User: The target is a bacterial biotin--[biotin carboxyl-carrier protein] ligase: MLFTKGYKFKKVSSTNDTAFELARKGAQEGEYVVAEQQTKGRGRLGRKWFSKPGNLYVSLILRPPILSRDAQHLTFVAALAAMKTLEKYLSRALQLKWPNDVLVDGKKISGILTELEAQTDKVDFIIVGMGMNINQEKFPKSLLNKATSLYLIQGKETSVDQVLDDLLVSFEEWYQSYLEKGFPLIREMWEELSLIKGRAVEVKEGRKKKRGVALGLGDDGALIIKTPQGETQHIYSGDLTCF

The starting design is a 76-residue minibinder: GEYELVFVVDLDDDDRPTRATVYEQDVDDPDDREFLASFPVSQSDDGKSWRIVLEGAGASLESKPGRRIRFRFRRR

The predicted pose of the binder on its target:
């Protein structure tokens, strides 16, 4: 088993920051950090990740033999692992949303934030941070209608430790498949579970918007769209809306 | 035209990197460029390593063989 050494905390700033510092000090692949809460939980694009007790906040330390341009592959591996984990608890359709969200009924239940340390093109290590809403009963007003939890769907509490164990098993399985078979397998499964191909989409970053029909993921995990003018574009960041 | 990657690195008040924005740019026409990605970064004290936060597709700070890379630094 890959994930055998966990560092468990009651409160941290961010499990990604803690895991990053541990990795810089020599922590090996498969070590991980879990916390009951985060005071400065982070999401994409400068956003905060709401991190009260009752949910899962975990960061995995990985040292795969890949180039830095391929590091986003692990975000998709994590999304597949999160989906497989949640399927053990939910009979509802789960959906993946580019680049890093797991949704239930159009609401976010899990998010992933991947960071790396690299020297030129050589990856030293990758931190895969995952937040998963387990027992959260209420969200701040800004997140109403945007976020959900296992508790809100099932009407009962779920063991966070059990979900962590399930997630670590699922992640190891998808990670080994990635290392053995490469990104094409991960891309195929992700695309199938996102239902994005052929959809009209808009990607927004700041004030910039790009619109088109989604064609799928590129080799590095970029979203590929075809614009109304017929041009193929690779989108590397932003917020996706499907129509 | 021949294209190069241009990394525009934003610096804070202490001249530390905070964000990289990557363009693909025509070598002979800097106005002919395409935004590729933007992501938070920081650099190690010895300058050899980068901490990169992925906000979408994987961004790379390396070149492909045969492609030029140019760095520009600016204060925000």
């Amino acid at each position: 088993m890959l994930f055998t050494k966990g560092y468990k905390f009651k409160k941290v700033s961010s499990t990604n920051d803690t895991a990053f510092e541990l990795a810089r000090k020599g922590a090996q692949e498969g070590e991980y950090v879990v916390a009951e809460q985060q005071t400065k939980g982070r999401g994409r694009l400068g956003r905060k990740w709401f991190s009260k007790p009752g949910n899962l906040y975990v960061s995995l330390i990985l040292r795969p033999p890949i180039l830095s341009r391929d590091a986003q592959h692990l975000t998709f591996v994590a999304a597949l692992a999160a989906m497989k984990t949640l399927e053990k608890y939910l009979s509802r359709a789960l959906q993946l949303k580019w680049p890093n969200d797991v949704l239930v009924d159009g609401k976010k239940i899990s998010g992933i934030l991947t960071e790396l340390e690299a020297q030129t093109d050589k990856v030293d290590f990758i931190i895969v941070g995952m937040g998963m809403n387990i027992n959260q009963e209420k969200f701040p007003k800004s997140l109403l209608n945007k976020a959900t939890s296992l508790y809100l769907i099932q009407g009962k509490e779920t063991s966070v430790d059990q979900v962590l164990d399930d997630l670590l098993v699922s992640f190891e399985e998808w990670y080994q498949s990635y290392l053995e078979k490469g990104f094409p397998l991960i891309r195929e499964m992700w695309e199938e579970l996102s239902l994005i191909k052929g959809r009209a989409v808009e990607v927004k970053e700041g004030r910039k918007k790009k619109r088109g029909v989604a064609l799928g993921l590129g080799d590095d995990g970029a979203l590929i769209i075809k614009t109304p003018q017929g041009e193929t574009q690779h989108i590397y960041s932003g917020d996706l809306t499907c129509f | 035209g021949e294209y190069e990657l241009v990394f525009v690195v934003d610096l804070d008040d202490d001249d530390r990197p905070t964000r990289a924005t990557v363009y693909e740019q025509d070598v002979d026409d800097p106005d002919d460029r395409e935004f590729l990605a933007s992501f938070p970064v920081s650099q190690s004290d010895d300058g050899k390593s980068w901490r990169i936060v992925l906000e979408g597709a994987g961004a790379s700070l390396e070149s492909k063989p045969g492609r030029r890379i140019r760095f520009r630094f600016r204060r925000r």

Where do they meet?

Advisor: The binder's strand around W50 to I52 pairs with the target's strand around L116 to A118. The following binder loop runs past target L45, Q72 and Y236, and a neighboring binder strand also reaches Y236. All structures and binding changes here are computed predictions, not observations. Each round is compared with the template, the best design so far.

User: The first round is L36->E/W50->V. Binder L36 rests on target Y236, and W50 forms a backbone hydrogen bond with target A118. What happens?

Advisor: The variant comes out far behind in the prediction, with no reliable placement on the target. Valine can still make backbone bonds, so the cost may lie in losing tryptophan's bulk or putting a charge beside Y236.

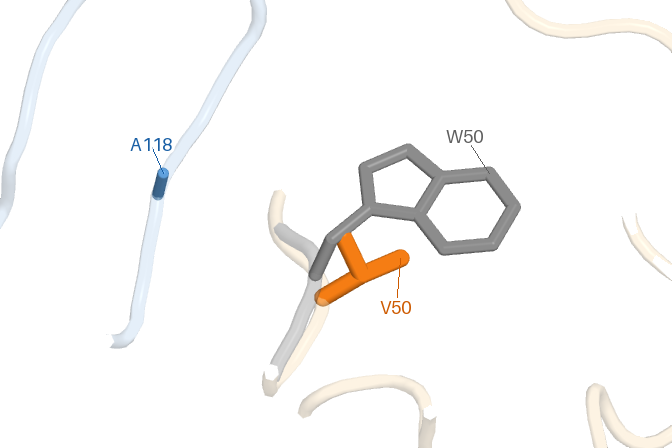
W50->V near target A118, with the old side chain gray, the new one orange and target residues blue. In every panel, a dashed line is a polar contact in that particular model; the text counts only contacts that most of the models share.

User: What about G56->W/G58->S? G56's backbone hydrogen-bonds to target Q72, while G58 grazes target R69, Q72 and D220.

Advisor: This is expected to hurt badly, and the binding mode becomes uncertain. The loop may need glycine's small size or unusual backbone angles.

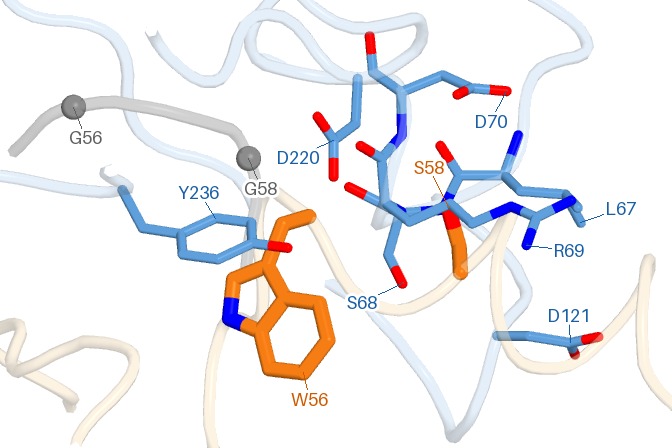
G56->W/G58->S overlaid on the earlier pose, near target R69, D220 and Y236.

User: Next is L54->F/G58->E/L61->M. L54 sits against target A71, Q72, T114 and L116, with a backbone bond to T114. G58 and L61 make only glancing contact.

Advisor: A much weaker binder is expected, with no dependable pose. Phenylalanine may overfill leucine's niche, though replacing G58 could also be responsible.

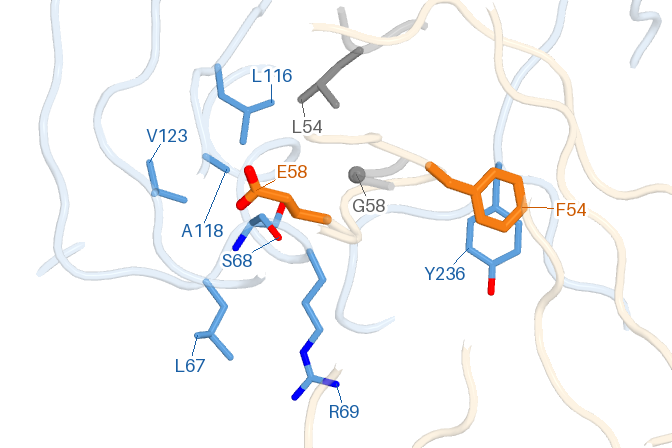
L54->F/G58->E overlaid on the earlier pose, near target R69, L116 and Y236.

User: And F35->W/A59->V/L61->E? F35 lies on target E205. A59 brushes target S68 and R69, and L61 brushes S68.

Advisor: It comes out behind in the prediction. The complex is too uncertain for contacts to explain why.

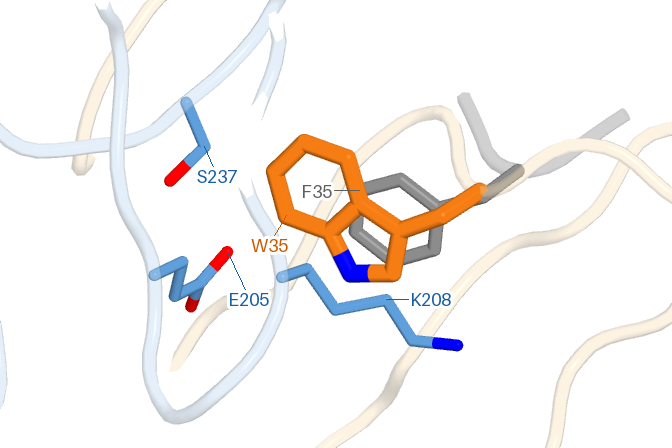
F35->W near target E205, K208 and S237.

User: How does F35->K/R51->F fare? Besides F35's contact with target E205, this changes R51, which forms salt bridges with target D17 and E115 and leans on F20, close to the like-charged R42.

Advisor: The prediction puts it far behind, without a trustworthy pose. Phenylalanine cannot replace those salt bridges, a plausible cost, although F35->K may contribute.

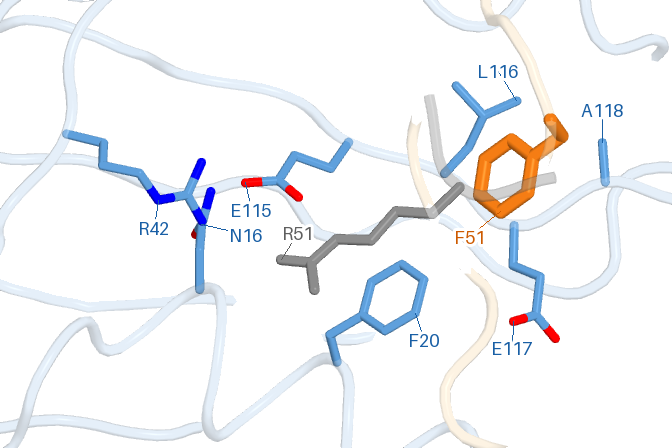
R51->F overlaid on the earlier pose, near target F20, R42 and E115.

User: Take L36->I/A57->W. L36 touches target Y236. A57 nestles against target A222 and Y236, bonding backbone to backbone with the latter.

Advisor: The pair is expected to hurt greatly, and no convincing complex emerges. Leucine to isoleucine is conservative, so the likelier problem is tryptophan crowding a close backbone approach.

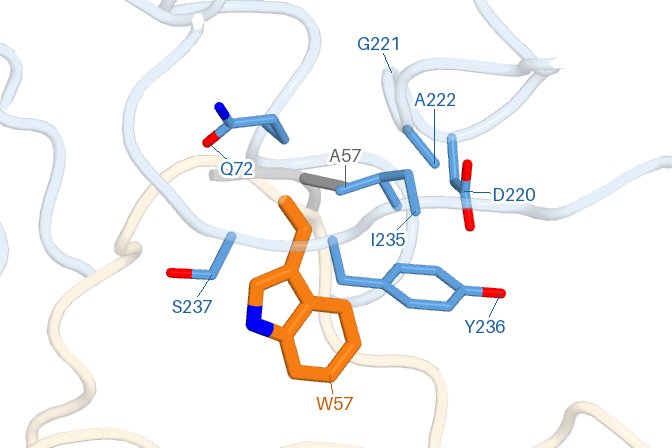
A57->W near target G221, A222 and Y236.

User: What of R51->Y/A57->T, changing the arginine that bridges to target D17 and E115 and the alanine against target Y236?

Advisor: This is expected to be a far weaker binder, its position unresolved. Tyrosine offers a hydrogen bond but no positive charge, and branched threonine may fit alanine's space poorly.

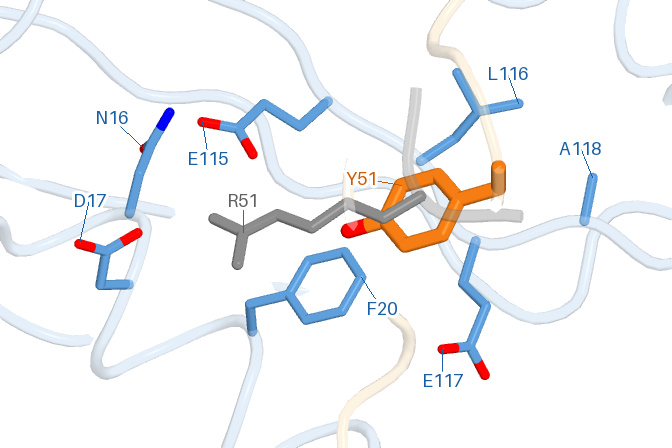
R51->Y overlaid on the earlier pose, near target D17, F20 and E115.

User: Then R51->W/E55->S/A57->M? Alongside those same two positions, it changes E55, which lies against target L45 and hydrogen-bonds to its backbone.

Advisor: It falls far behind in the prediction, with no settled pose, so the starting design remains the template. Every aromatic at 51 and every larger residue at 57 has fared poorly. That suggests a need for charge at one and smallness at the other, though neither is tested alone.

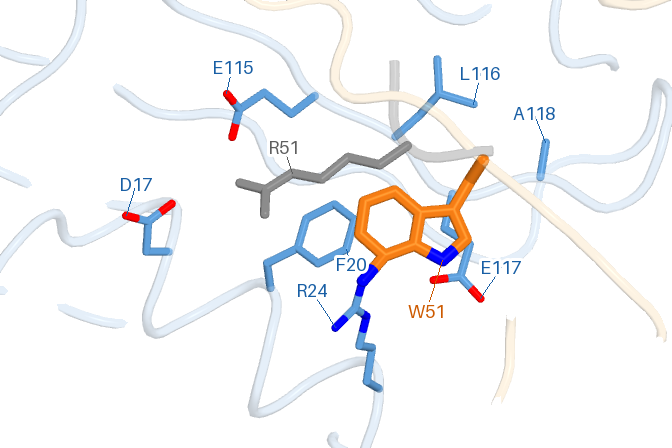
R51->W near target D17, F20 and E115.

User: Now S63->Y/I69->V/F73->Y. None of these binder residues has a steady target contact.

Advisor: The variant comes out ahead in the prediction and becomes the template. Y63 lies against target Y236 and hydrogen-bonds to it, while binder V69 and Y73 make no lasting contact. A57 gains contact with target G221, and G56 loses its bond to target Q72. Tyrosine's longer reach is a plausible reason, but the other mutations could help through the fold.

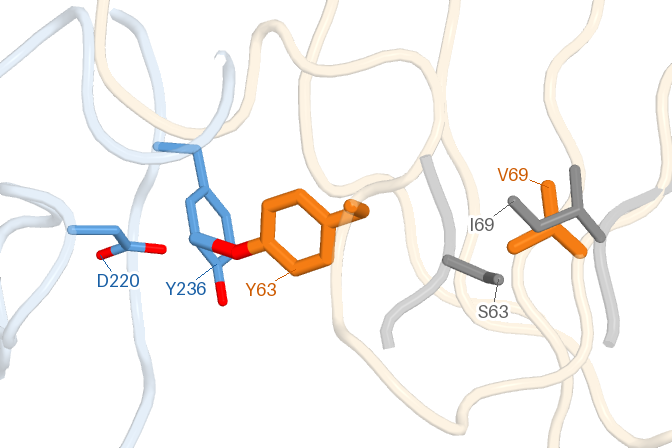
S63->Y/I69->V with the old binder overlaid on the new pose, near target D220 and Y236.

User: What does E55->D/Y63->A do? E55 now touches target R44 and L45, with its side chain bonded to L45's backbone and its own backbone to R44 and S237. Y63 has that contact with target Y236.

Advisor: It is expected to hurt severely, leaving no credible docking. Aspartate may be too short to reach L45, and alanine removes the ring that met Y236.

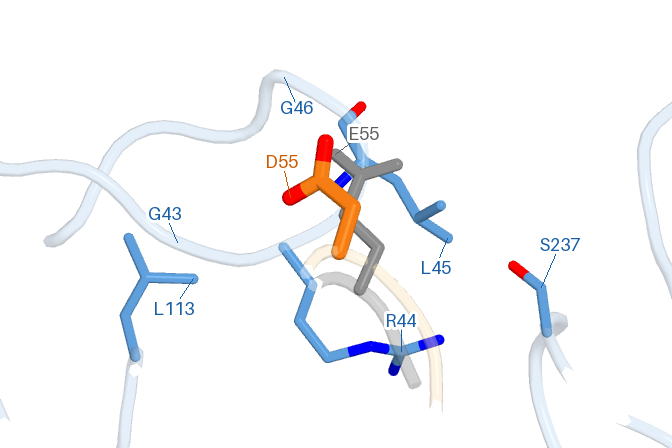
E55->D near target R44, L45 and G46.

User: And L36->M/V53->L/G56->P? L36 rests on target Y236, V53 on target L113 and E115, and G56 skims target Q72 and Y236.

Advisor: A much weaker binder is predicted, with no clear placement. Proline restricts the backbone and lacks an amide hydrogen, so it may distort the loop. Leucine could also fit less well than valine, which favors strands.

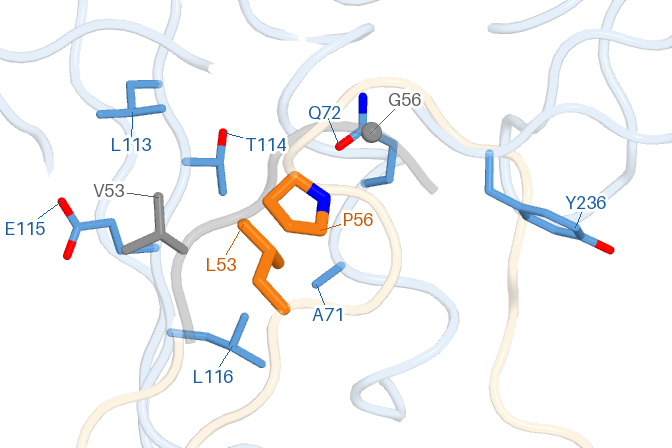
V53->L/G56->P overlaid on the earlier pose, near target Q72, L113 and E115.

User: Consider V53->P/G58->V/P65->R. V53 contacts target L113 and E115, while G58 only brushes target Y236 and P65 target R69.

Advisor: This lands far behind in the prediction, and the pose is unreliable. Proline could disrupt the pairing strand. Serine, glutamate and valine at 58 all appear in poor variants, hinting that this glycine matters for loop shape.

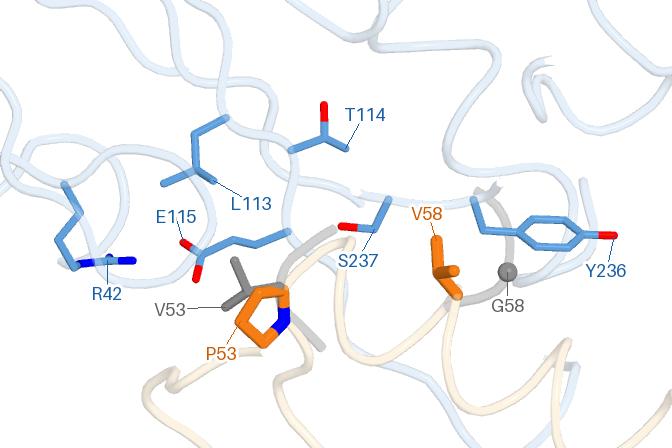
V53->P/G58->V near target L113, E115 and Y236.

User: How about A37->L/S49->R? A37 now only grazes target Y236, and S49 lies against target E117.

Advisor: The variant is expected to be a stronger binder and takes over as the template. L37 packs against Y236. R49 touches target E117 and Q119 and forms salt bridges with E117 and D124. A long, positive side chain seems suited to this acidic patch, though the fuller packing at 37 may share the credit.

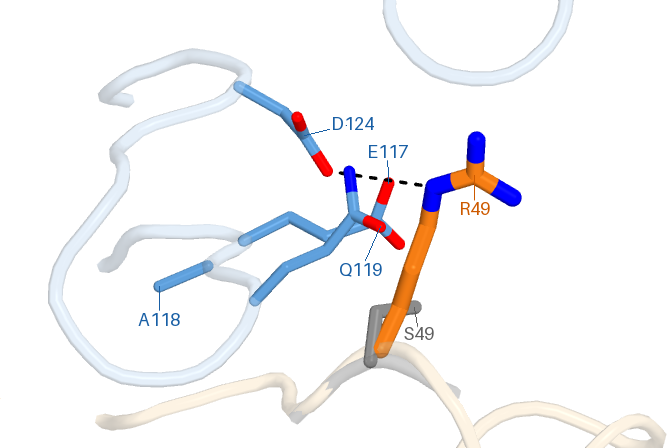
S49->R near target E117, Q119 and D124.

User: Next, L36->I/E55->A. L36 contacts target Y236. E55 lies along target R44 and L45, bonding to the backbones of L45 and G46, while its own backbone bonds to R44.

Advisor: This is expected to hurt, so the template stays. I36 still touches Y236, but A55 keeps only the backbone bond to R44. Losing glutamate's packing and hydrogen bonds is the likely cause, consistent with the results for serine and aspartate there.

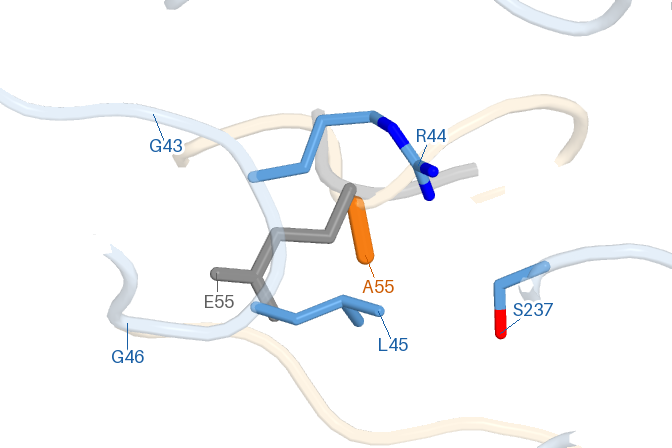
E55->A near target R44, L45 and G46.

User: What about L37->T/E62->L? L37 sits on target Y236. E62 hydrogen-bonds to target S68, touches R69, T120 and D121, and forms a salt bridge with R69.

Advisor: It comes out ahead in the prediction, and both mutations are kept. T37 stays on Y236 and adds a hydrogen bond to target S237, while L62 has no steady contact. Binder S60 now touches and bonds to target D220, and L61 reaches Y236. Meanwhile L36 leaves Y236 and E55 loses its bond to target G46. Threonine's hydroxyl, a resettled loop or both may outweigh the lost salt bridge.

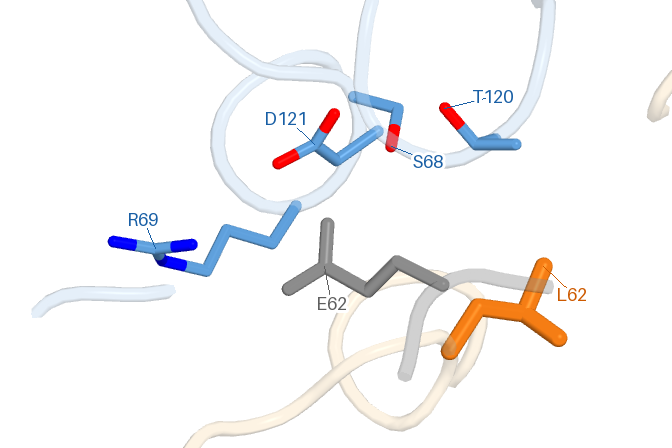
E62->L near target S68, R69, T120 and D121.

User: Which design is best overall?

Advisor: That latest template, which carries A37->T/S49->R/E62->L/S63->Y/I69->V/F73->Y. It has a confidently modelled interface and is expected to be a far stronger binder than the start.

Its sequence is: GEYELVFVVDLDDDDRPTRATVYEQDVDDPDDREFLTSFPVSQSDDGKRWRIVLEGAGASLLYKPGRRVRFRYRRR

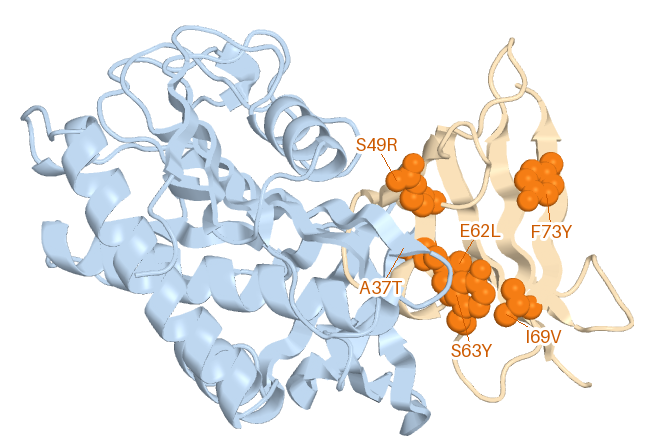
The final complex, with the target pale blue, the binder pale orange and side chains that differ from the start as orange spheres.

User: So what does this target want from a binder?

Advisor: The predictions favor backbone pairing from binder W50, I52 and L54 to target A118, L116 and T114, with compact hydrophobic side chains at 53 and 54. They favor arginine at 51 for target D17 and E115, and at 49 for target E117. Glutamate at 55 reaches the backbone of target L45, and a small alanine at 57 lies close against target D220 to A222 while bonding to Y236.

Around that core, the favored design has threonine at 37 for target Y236 and S237, serine at 60 for D220 and leucine at 61 for Y236. Its tyrosine at 63 ends up against target T120 and D121, so that residue's partner seems to depend on the loop's arrangement.

The predictions disfavor aromatics at 51, shorter side chains at 55, larger ones at 57, proline at 53 and replacing the glycines at 56 and 58. Since every round combines mutations, these preferences for individual positions remain inferences.